Researcher: The target is a MarR-family transcriptional regulator from Bacillales, possibly just one domain of it. The site is mostly helical, with a short loop at one side, and the binder is a 64-residue minibinder.

Target sequence: MGVDERNARGGFPRKEGERADRREAGEGGGWAIAEEVEWHLRHVSALLKQKGRELLQETPLTPPQFIALQWLKEAGNLTIGELSAKMYLANSTVTDLVDRLERGGYVRRVRASHDRRVVRVELLEAGRTIIDEVIRRRQAYLAGLLRRFSPEEAEQLRRLLARLHAEMLREFESGRPVHRDD

Starting binder: MSEESEENFEIAVEPFYEYYVRGDGSVTEEEAEEVLKYLIEVKKDRPDLSPSEYYKAAEQWVDI

Folding the sequences together gives this model.
């Protein structure tokens, strides 16, 4: 797992010198801050996703099994056909995947009360727990890193990220995600 | 038909590599091999998918 960023992606611009150059060309210190914030958000998010996938490897689940459980958690329950459509897989492939999940105790098949021929796949507590454990372990990883921050720094990070998140949600919920006064 | 499926698959694979492996490195080279093996199975299951649908299947892996 020791692949470093330079080996995986190639080099990034030097921060100090290139930031100064872009500032002169682009005008205004607000743009430079936005550029650095975007870069850090993108790369931190990528690293958290990598950690999550690494932690999944320590569970008995394959990635498709985990993806299926996530869809079931979001929807509550789904038919085989509905799950197949969300996963871009044939019904037979999803049926086999659900059989394995059911044998593991993560899901069960439930017949619809109105029509017993309709069978839905339902997430069980064990399935919810194994998904939540991956999330919990990723959060524990982050908690370890934050111990290297002062309490004041950690609180400030929490507040600023929460503020940015809320502002972005307002923009997306307005129904005008790309509208700009140009 | 078989040519169209292979073409749609290949159209999806290049930008996946460009953005996630070569770009921000969020997918390691070892993980890229696993995603590719999975996508080959997706292609066998669903040769009818568009390039965007193959790409979305790959993204579900990234977003774990």
């Amino acid at each position: 797992m020791g692949v470093d960023e330079r080996n995986a992606r190639g080099g990034f611009p030097r921060k100090e010198g290139e930031r100064a150059d872009r500032r002169e060309a682009g005008e205004g210190g607000g743009w430079a801050i936005a550029e650095e914030v975007e870069w850090h958000l993108r790369h931190v998010s990528a690293l958290l996703k990598q950690k999550g996938r690494e932690l999944l490897q320590e569970t008995p689940l394959t990635p498709p099994q985990f993806i299926a459980l996530q869809w079931l958690k979001e929807a509550g329950n789904l038919t085989i056909g509905e799950l197949s459509a969300k996963m871009y897989l044939a019904n037979s492939t999803v049926t086999d995947l659900v059989d394995r999940l059911e044998r593991g105790g993560y899901v069960r098949r439930v017949r619809a009360s109105h029509d017993r021929r309709v069978v839905r796949v339902e997430l069980l507590e064990a399935g919810r727990t194994i998904i939540d454990e991956v999330i919990r372990r990723r959060q524990a990883y982050l908690a370890g890193l934050l111990r290297r921050f002062s309490p004041e720094e950690a609180e400030q990070l929490r507040r600023l990220l929460a503020r940015l998140h809320a502002e972005m949600l307002r923009e997306f919920e307005s129904g005008r995600p790309v509208h700009r006064d140009d | 038909m078989s040519e169209e499926s292979e073409e749609n698959f290949e159209i999806a694979v290049e930008p996946f590599y460009e953005y996630y492996v070569r770009g921000d490195g969020s997918v390691t080279e070892e993980e890229a091999e696993e995603v590719l093996k999975y996508l080959i199975e997706v292609k066998k299951d669903r040769p009818d998918l568009s390039p965007s649908e193959y790409y979305k299947a790959a993204e579900q892996w990234v977003d774990i």

Modeller: Every structure here is computed and every verdict on binding is a prediction, with nothing measured. The target offers a loop of Tyr88, Leu89 and Ala90, a nonpolar patch around Pro63, Pro64 and Ile67, and the positive charges of Lys49 and Arg53. Replacements are always in the binder.

Researcher: The first round changes Asp45 to Tyr and Glu53 to Ala. Asp45 touches target Ala90 and hydrogen-bonds to target Thr93, while Glu53 lies against target Tyr88. Does predicted binding improve?

Modeller: No, it gets far worse. The binder shifts, Tyr45 keeps only the Ala90 contact, and Ala53 hardly reaches Tyr88. Losing both the hydrogen bond and some packing probably loosens the hold on the loop.

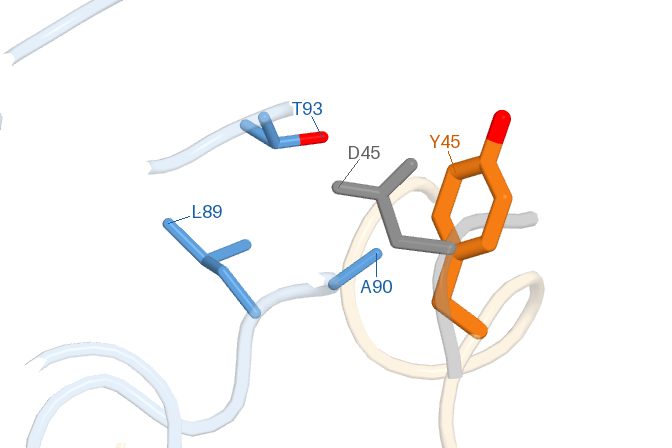
Asp45 to Tyr near target Leu89, Ala90 and Thr93, with the old side chain gray, the new one orange and target residues blue. Each close-up shows one of several predicted models, with close polar atoms joined by dashes; some don't hold up in repeat predictions, and the text doesn't count them.

Researcher: Next come Gly23 to Asp, Val27 to Ser and Glu53 to Ile. Gly23 has no lasting contact, Val27 grazes target Gln50 and Arg53, and Glu53 meets target Tyr88. How would you classify the predicted effect?

Modeller: Strongly affinity-reducing. No reliable bound arrangement emerges, so contacts cannot tell us which replacement is responsible.

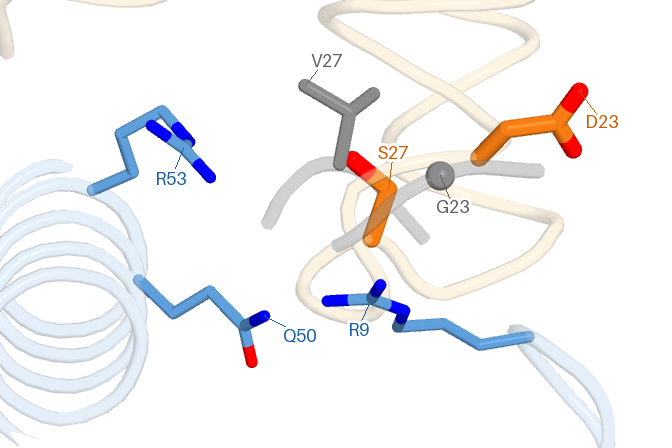
Gly23 to Asp and Val27 to Ser, overlaid on the earlier pose, with target Arg9, Gln50 and Arg53.

Researcher: Glu31 forms a salt bridge with target Arg53, and Glu34 has no regular partner. Say whether Glu31 to Val with Glu34 to Thr raises predicted binding.

Modeller: It doesn't; it lowers it sharply. Val31 only brushes Arg53, and Thr34 stays clear of the target. The lost charge pairing is a likely cause, though both new residues also suit a helix less well.

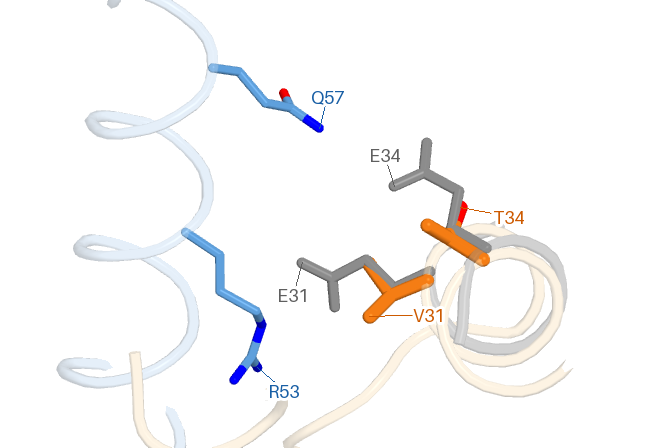
Glu31 to Val and Glu34 to Thr, with target Arg53 and Gln57.

Researcher: Take Asp45 to Ser, Arg46 to Tyr and Ala57 to Lys. The originals touch target Ala90 and Thr93, Leu89, and Tyr88 respectively. Is this predicted to bind worse than the working design?

Modeller: Yes, much worse, and its placement is uncertain. Changing three residues that face the same loop may disrupt that whole side of the interface.

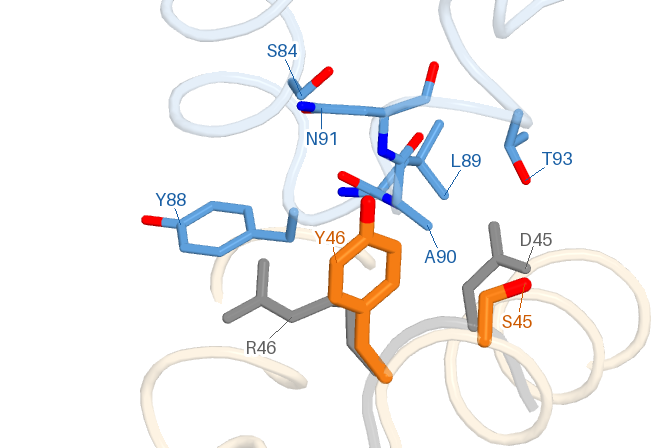
Asp45 to Ser and Arg46 to Tyr, overlaid on the earlier pose, near target Tyr88, Leu89, Ala90 and Thr93.

Researcher: Now Gly23 to Asp is paired with Gln60 to Trp. Gln60 touches target Ile67 and hydrogen-bonds to the backbone of target Lys86. Does this outperform the working design in the predictions?

Modeller: No, it underperforms badly, without a dependable docking position. Tryptophan may be too bulky there, but Asp23 appears in both this round and the second, so it is also suspect.

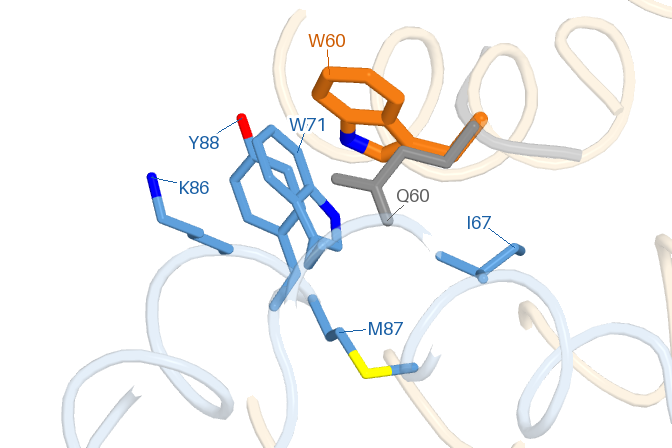
Gln60 to Trp, with target Ile67, Trp71, Lys86, Met87 and Tyr88.

Researcher: What about Tyr19 to Glu, Val35 to Ile and Ser52 to Ala? None of the originals consistently touches the target. Is binding expected to improve?

Modeller: Yes, predicted binding goes up, and this becomes the working design. The new residues also stay off the target. Binder Trp61 gains contact with target Pro64, while binder Glu31 loses its packing against target Arg53 but keeps the salt bridge. All three replacements tend to favor helices, so a steadier fold is plausible.

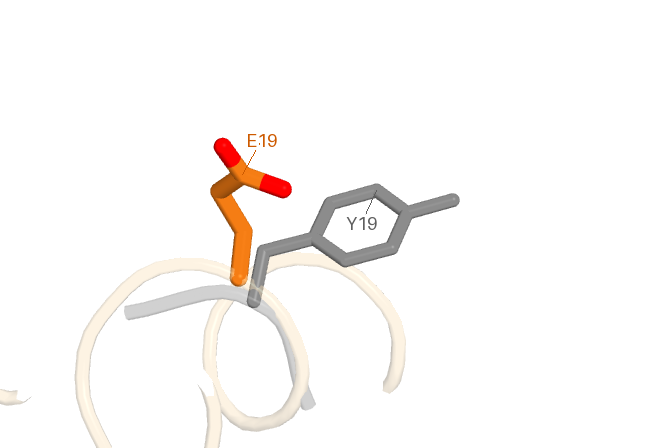
Tyr19 to Glu, with no target residue close enough to show.

Researcher: On that design, Ser5 goes to Ala and Glu41 to Gln, again from positions without lasting contacts. Which category does the prediction fall in?

Modeller: Affinity-enhancing, so both carry forward. Ala5 stays away, while Gln41 grazes target Leu89 and Thr93. Binder Val42 and Arg46 now meet target Tyr88, and binder Asp45 trades packing against Thr93 for Leu89, keeping its hydrogen bond. Removing a charge near Asp45 may help the helix settle against the loop.

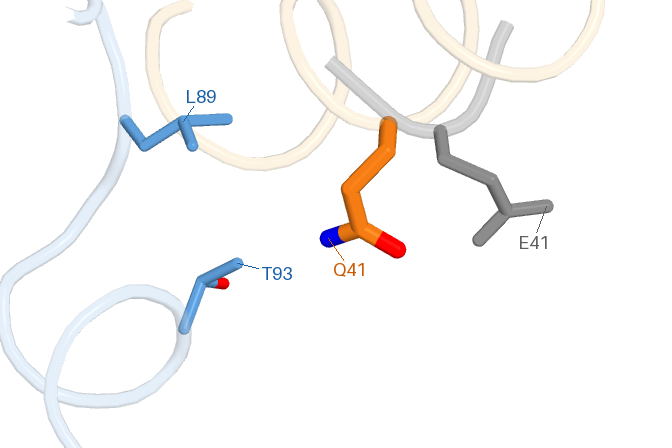
Glu41 to Gln beside target Leu89 and Thr93.

Researcher: Asp45 now hydrogen-bonds to target Thr93 and the Ala90 backbone, and Glu53 still touches target Tyr88. Tell me whether Asp45 to Phe with Glu53 to Trp raises computed binding.

Modeller: It doesn't; binding drops steeply. Phe45 lies against target Tyr88, Leu89 and Ala90, and Trp53 against Tyr88, but the hydrogen bonds from position 45 vanish. Aromatic bulk apparently cannot substitute for that polar anchor.

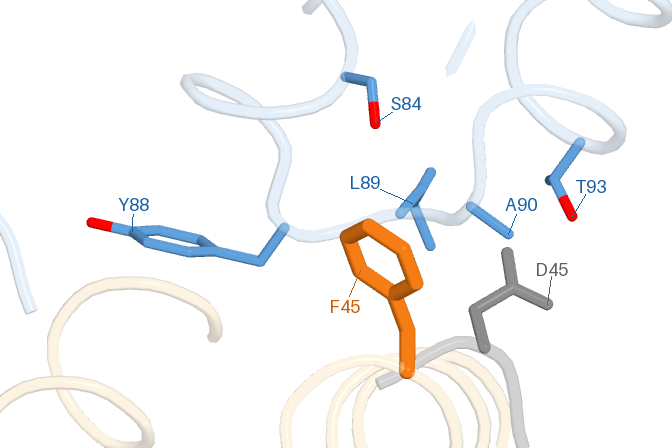
Asp45 to Phe near target Tyr88, Leu89, Ala90 and Thr93.

Researcher: Consider Tyr55 to Leu and Lys56 to Glu. Tyr55 makes no regular contact, and Lys56 rests against target Tyr88. Is the variant predicted to be worse?

Modeller: No, it's better, and it becomes the working design. Glu56 keeps the packing and adds a hydrogen bond to Tyr88, while binder Gln60 gains one to target Trp71. A carboxylate is a good acceptor for a tyrosine hydroxyl, which may explain the gain, although Leu55 could contribute without touching the target.

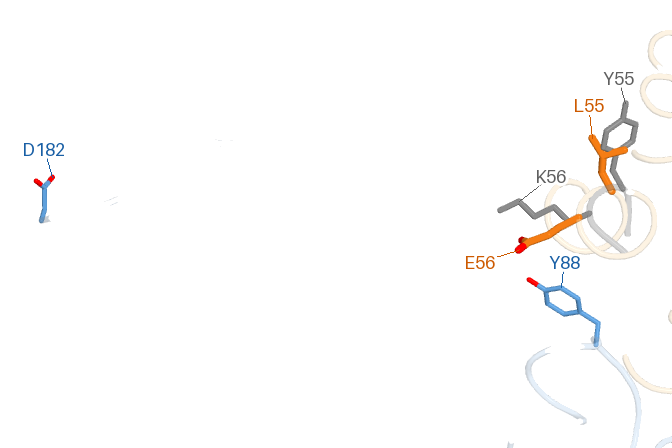
Lys56 to Glu and Tyr55 to Leu, with target Tyr88 and Asp182.

Researcher: Tyr38 sits against target Pro64, and Leu49 against target Tyr88. Does Tyr38 to Phe with Leu49 to Met come out ahead in the model?

Modeller: No, it falls far behind. Both contacts survive and Phe38 also reaches target Leu89, which binder Arg46 no longer touches. The missing hydroxyl might matter, but the contacts do little to explain so large a loss.

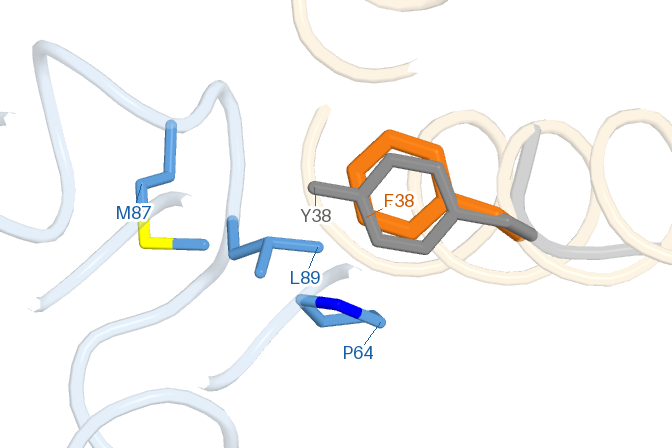
Tyr38 to Phe, with target Pro64, Met87 and Leu89.

Researcher: Glu53 and Ala57 both touch target Tyr88. Do Glu53 to Asp and Ala57 to Leu make for better predicted binding?

Modeller: No, it is far worse. Asp53 still meets Tyr88, but Leu57 only skims target Met87 and Tyr88, and binder Asp45 loses its bond to the target's Ala90 backbone. Leucine may need more room than this spot offers, and aspartate is a poorer helix former than glutamate.

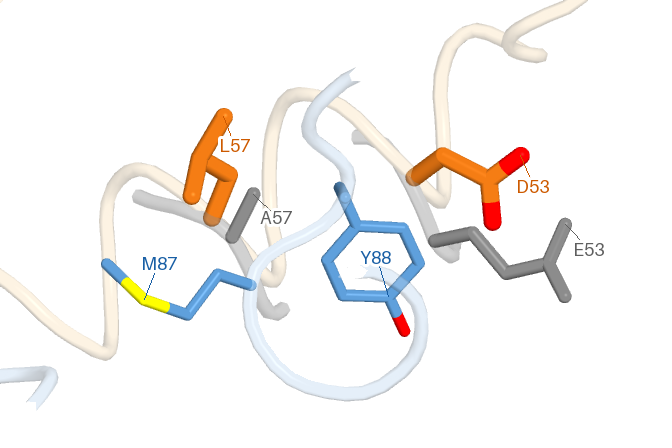
Ala57 to Leu and Glu53 to Asp beside target Met87 and Tyr88.

Researcher: Next are Gln60 to Val and Trp61 to Met. Gln60 hydrogen-bonds to target Trp71 and the Lys86 backbone, and Trp61 covers target Pro63 and Pro64. How do you categorise the prediction?

Modeller: Affinity-reducing, by a wide margin. Met61 keeps both prolines and reaches target Ile67, while Val60 touches only Ile67. Valine's side chain cannot hydrogen-bond, which probably hurts, as may losing an aromatic ring against the prolines.

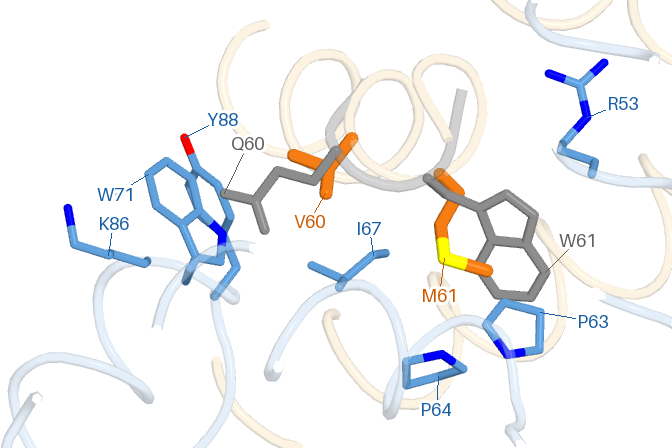
Trp61 to Met and Gln60 to Val near target Pro63, Pro64, Ile67, Trp71 and Lys86.

Researcher: Val42 touches target Tyr88, and Arg46 touches target Tyr88 and Leu89. Say whether Val42 to Met with Arg46 to Tyr raises expected binding.

Modeller: It doesn't; it lowers it greatly. The new residues keep those partners, but binder Glu56 and Ala57 lose their packing against Tyr88, as does binder Gln60 against target Ile67. Added bulk may push the binder's third helix away.

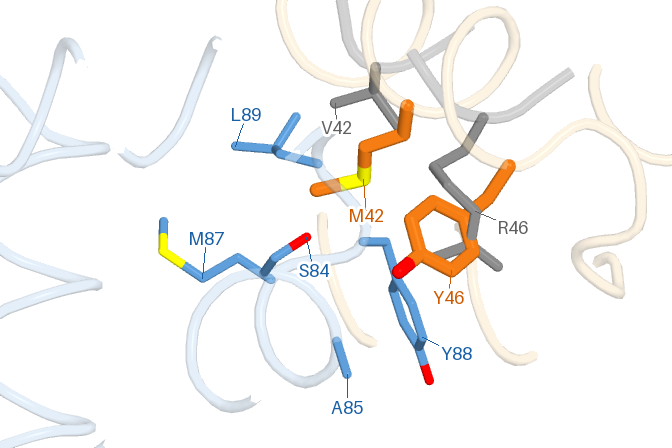
Arg46 to Tyr and Val42 to Met near target Met87, Tyr88 and Leu89.

Researcher: With Tyr38 to Ile and Leu49 to Ile, the affected contacts are target Pro64 and Tyr88 respectively. Is modelled binding worse?

Modeller: Yes, far worse. Ile49 holds on to Tyr88, but Ile38 scarcely reaches Pro64, and binder Val42 loses Tyr88. The shorter side chain at 38 may leave a gap.

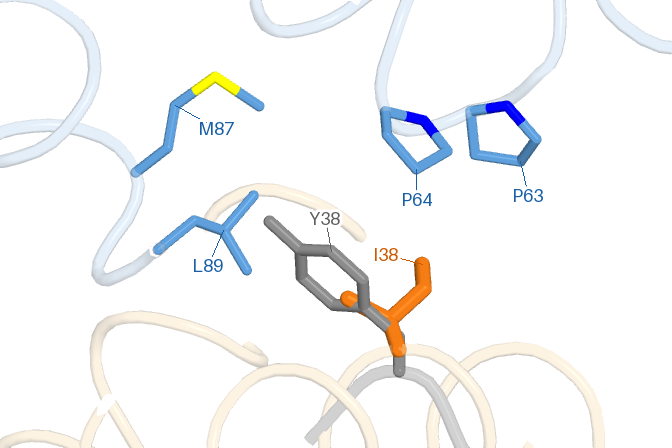
Tyr38 to Ile, with target Pro63, Pro64, Met87 and Leu89.

Researcher: Then Glu31 to Trp and Asp45 to Ser. Glu31 pairs with target Arg53, and Asp45 bonds to target Ala90 and Thr93. Is this expected to outperform the working design?

Modeller: No, it underperforms heavily. Trp31 lies against target Arg53 and Pro63, and Ser45 only grazes the loop. A new salt bridge from binder Glu59 to target Arg6 apparently cannot offset losing both acidic anchors.

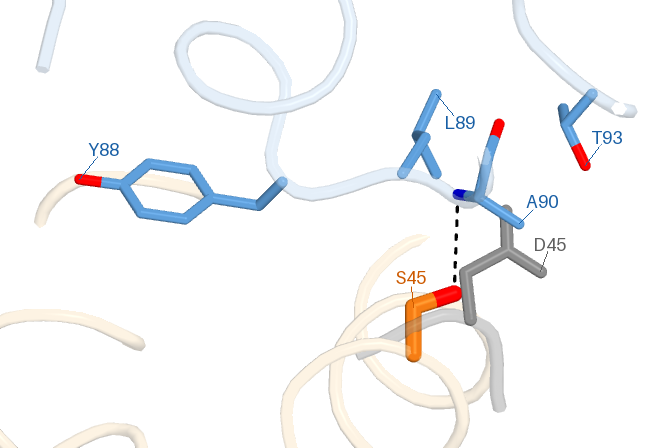
Asp45 to Ser near target Tyr88, Leu89, Ala90 and Thr93.

Researcher: Asp24 touches target Ala46, Tyr38 target Pro64, and Leu49 target Tyr88. Do Asp24 to Asn, Tyr38 to Lys and Leu49 to Glu improve predicted binding?

Modeller: No, it is much worse, and no trustworthy complex forms in the model. Placing charges at largely nonpolar contacts is a possible cause.

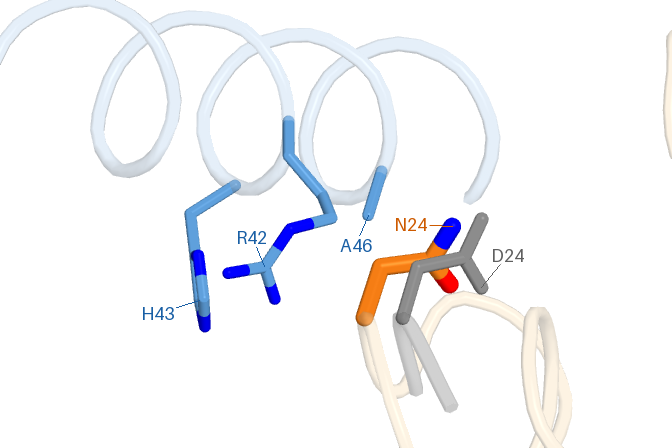
Asp24 to Asn, with target Arg42, His43 and Ala46.

Researcher: Arg46 meets target Tyr88 and Leu89, and Leu49 meets Tyr88. How would you class the predicted effect of Arg46 to Lys with Leu49 to Gly?

Modeller: Roughly affinity-neutral, so the working design stays. Lys46 keeps only Tyr88, Gly49 has no lasting contact, and binder Val42 picks up Leu89. Leu49 therefore seems dispensable, which points toward Tyr38 in the rounds that changed both.

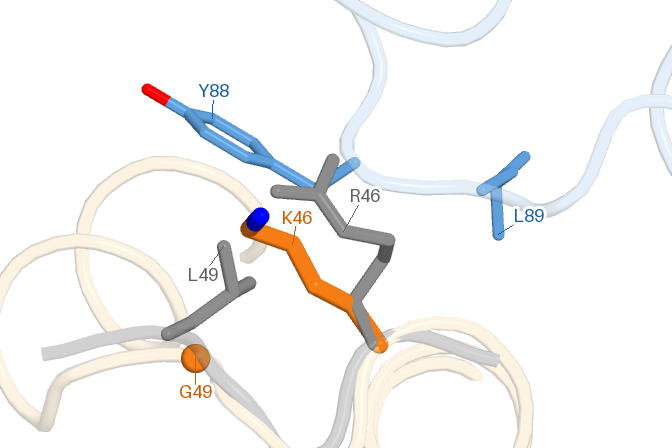
Arg46 to Lys and Leu49 to Gly beside target Tyr88 and Leu89.

Researcher: Which design is best overall?

Modeller: The one combining Ser5 to Ala, Tyr19 to Glu, Val35 to Ile, Glu41 to Gln, Ser52 to Ala, Tyr55 to Leu and Lys56 to Glu. It is predicted to bind far better than the start, with a confidently modelled interface.

Final binder: MSEEAEENFEIAVEPFYEEYVRGDGSVTEEEAEEILKYLIQVKKDRPDLSPAEYLEAAEQWVDI

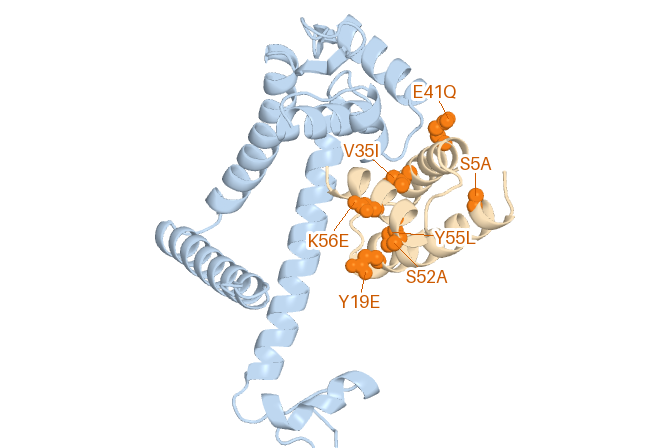
The final complex, with the target pale blue, the binder pale orange and side chains that differ from the start as orange spheres.

Researcher: What does this target want from a binder?

Modeller: The predictions favor polar anchors surrounded by close packing. Binder Asp45 bonds to target Ala90 and Thr93, Glu31 pairs with target Arg53, and Gln60 bonds to target Trp71 and Lys86. Target Tyr88 is enclosed by binder Val42, Arg46, Glu53, a small Ala57 and a hydrogen-bonding Glu56, while aromatic binder Tyr38 and Trp61 cover the target's prolines. Binder Asp63 pairs with target Lys49 and binder Ile64 sits in the nonpolar patch, though neither is varied here.

The predictions disfavor swapping the polar anchors for nonpolar residues, crowding the target's loop, or replacing binder Tyr38 or Gly23. They tolerate lysine at binder position 46 alongside glycine at 49, and they favor mostly modest changes at or beyond the interface's edge. Since replacements always come in groups, each residue's role remains an inference.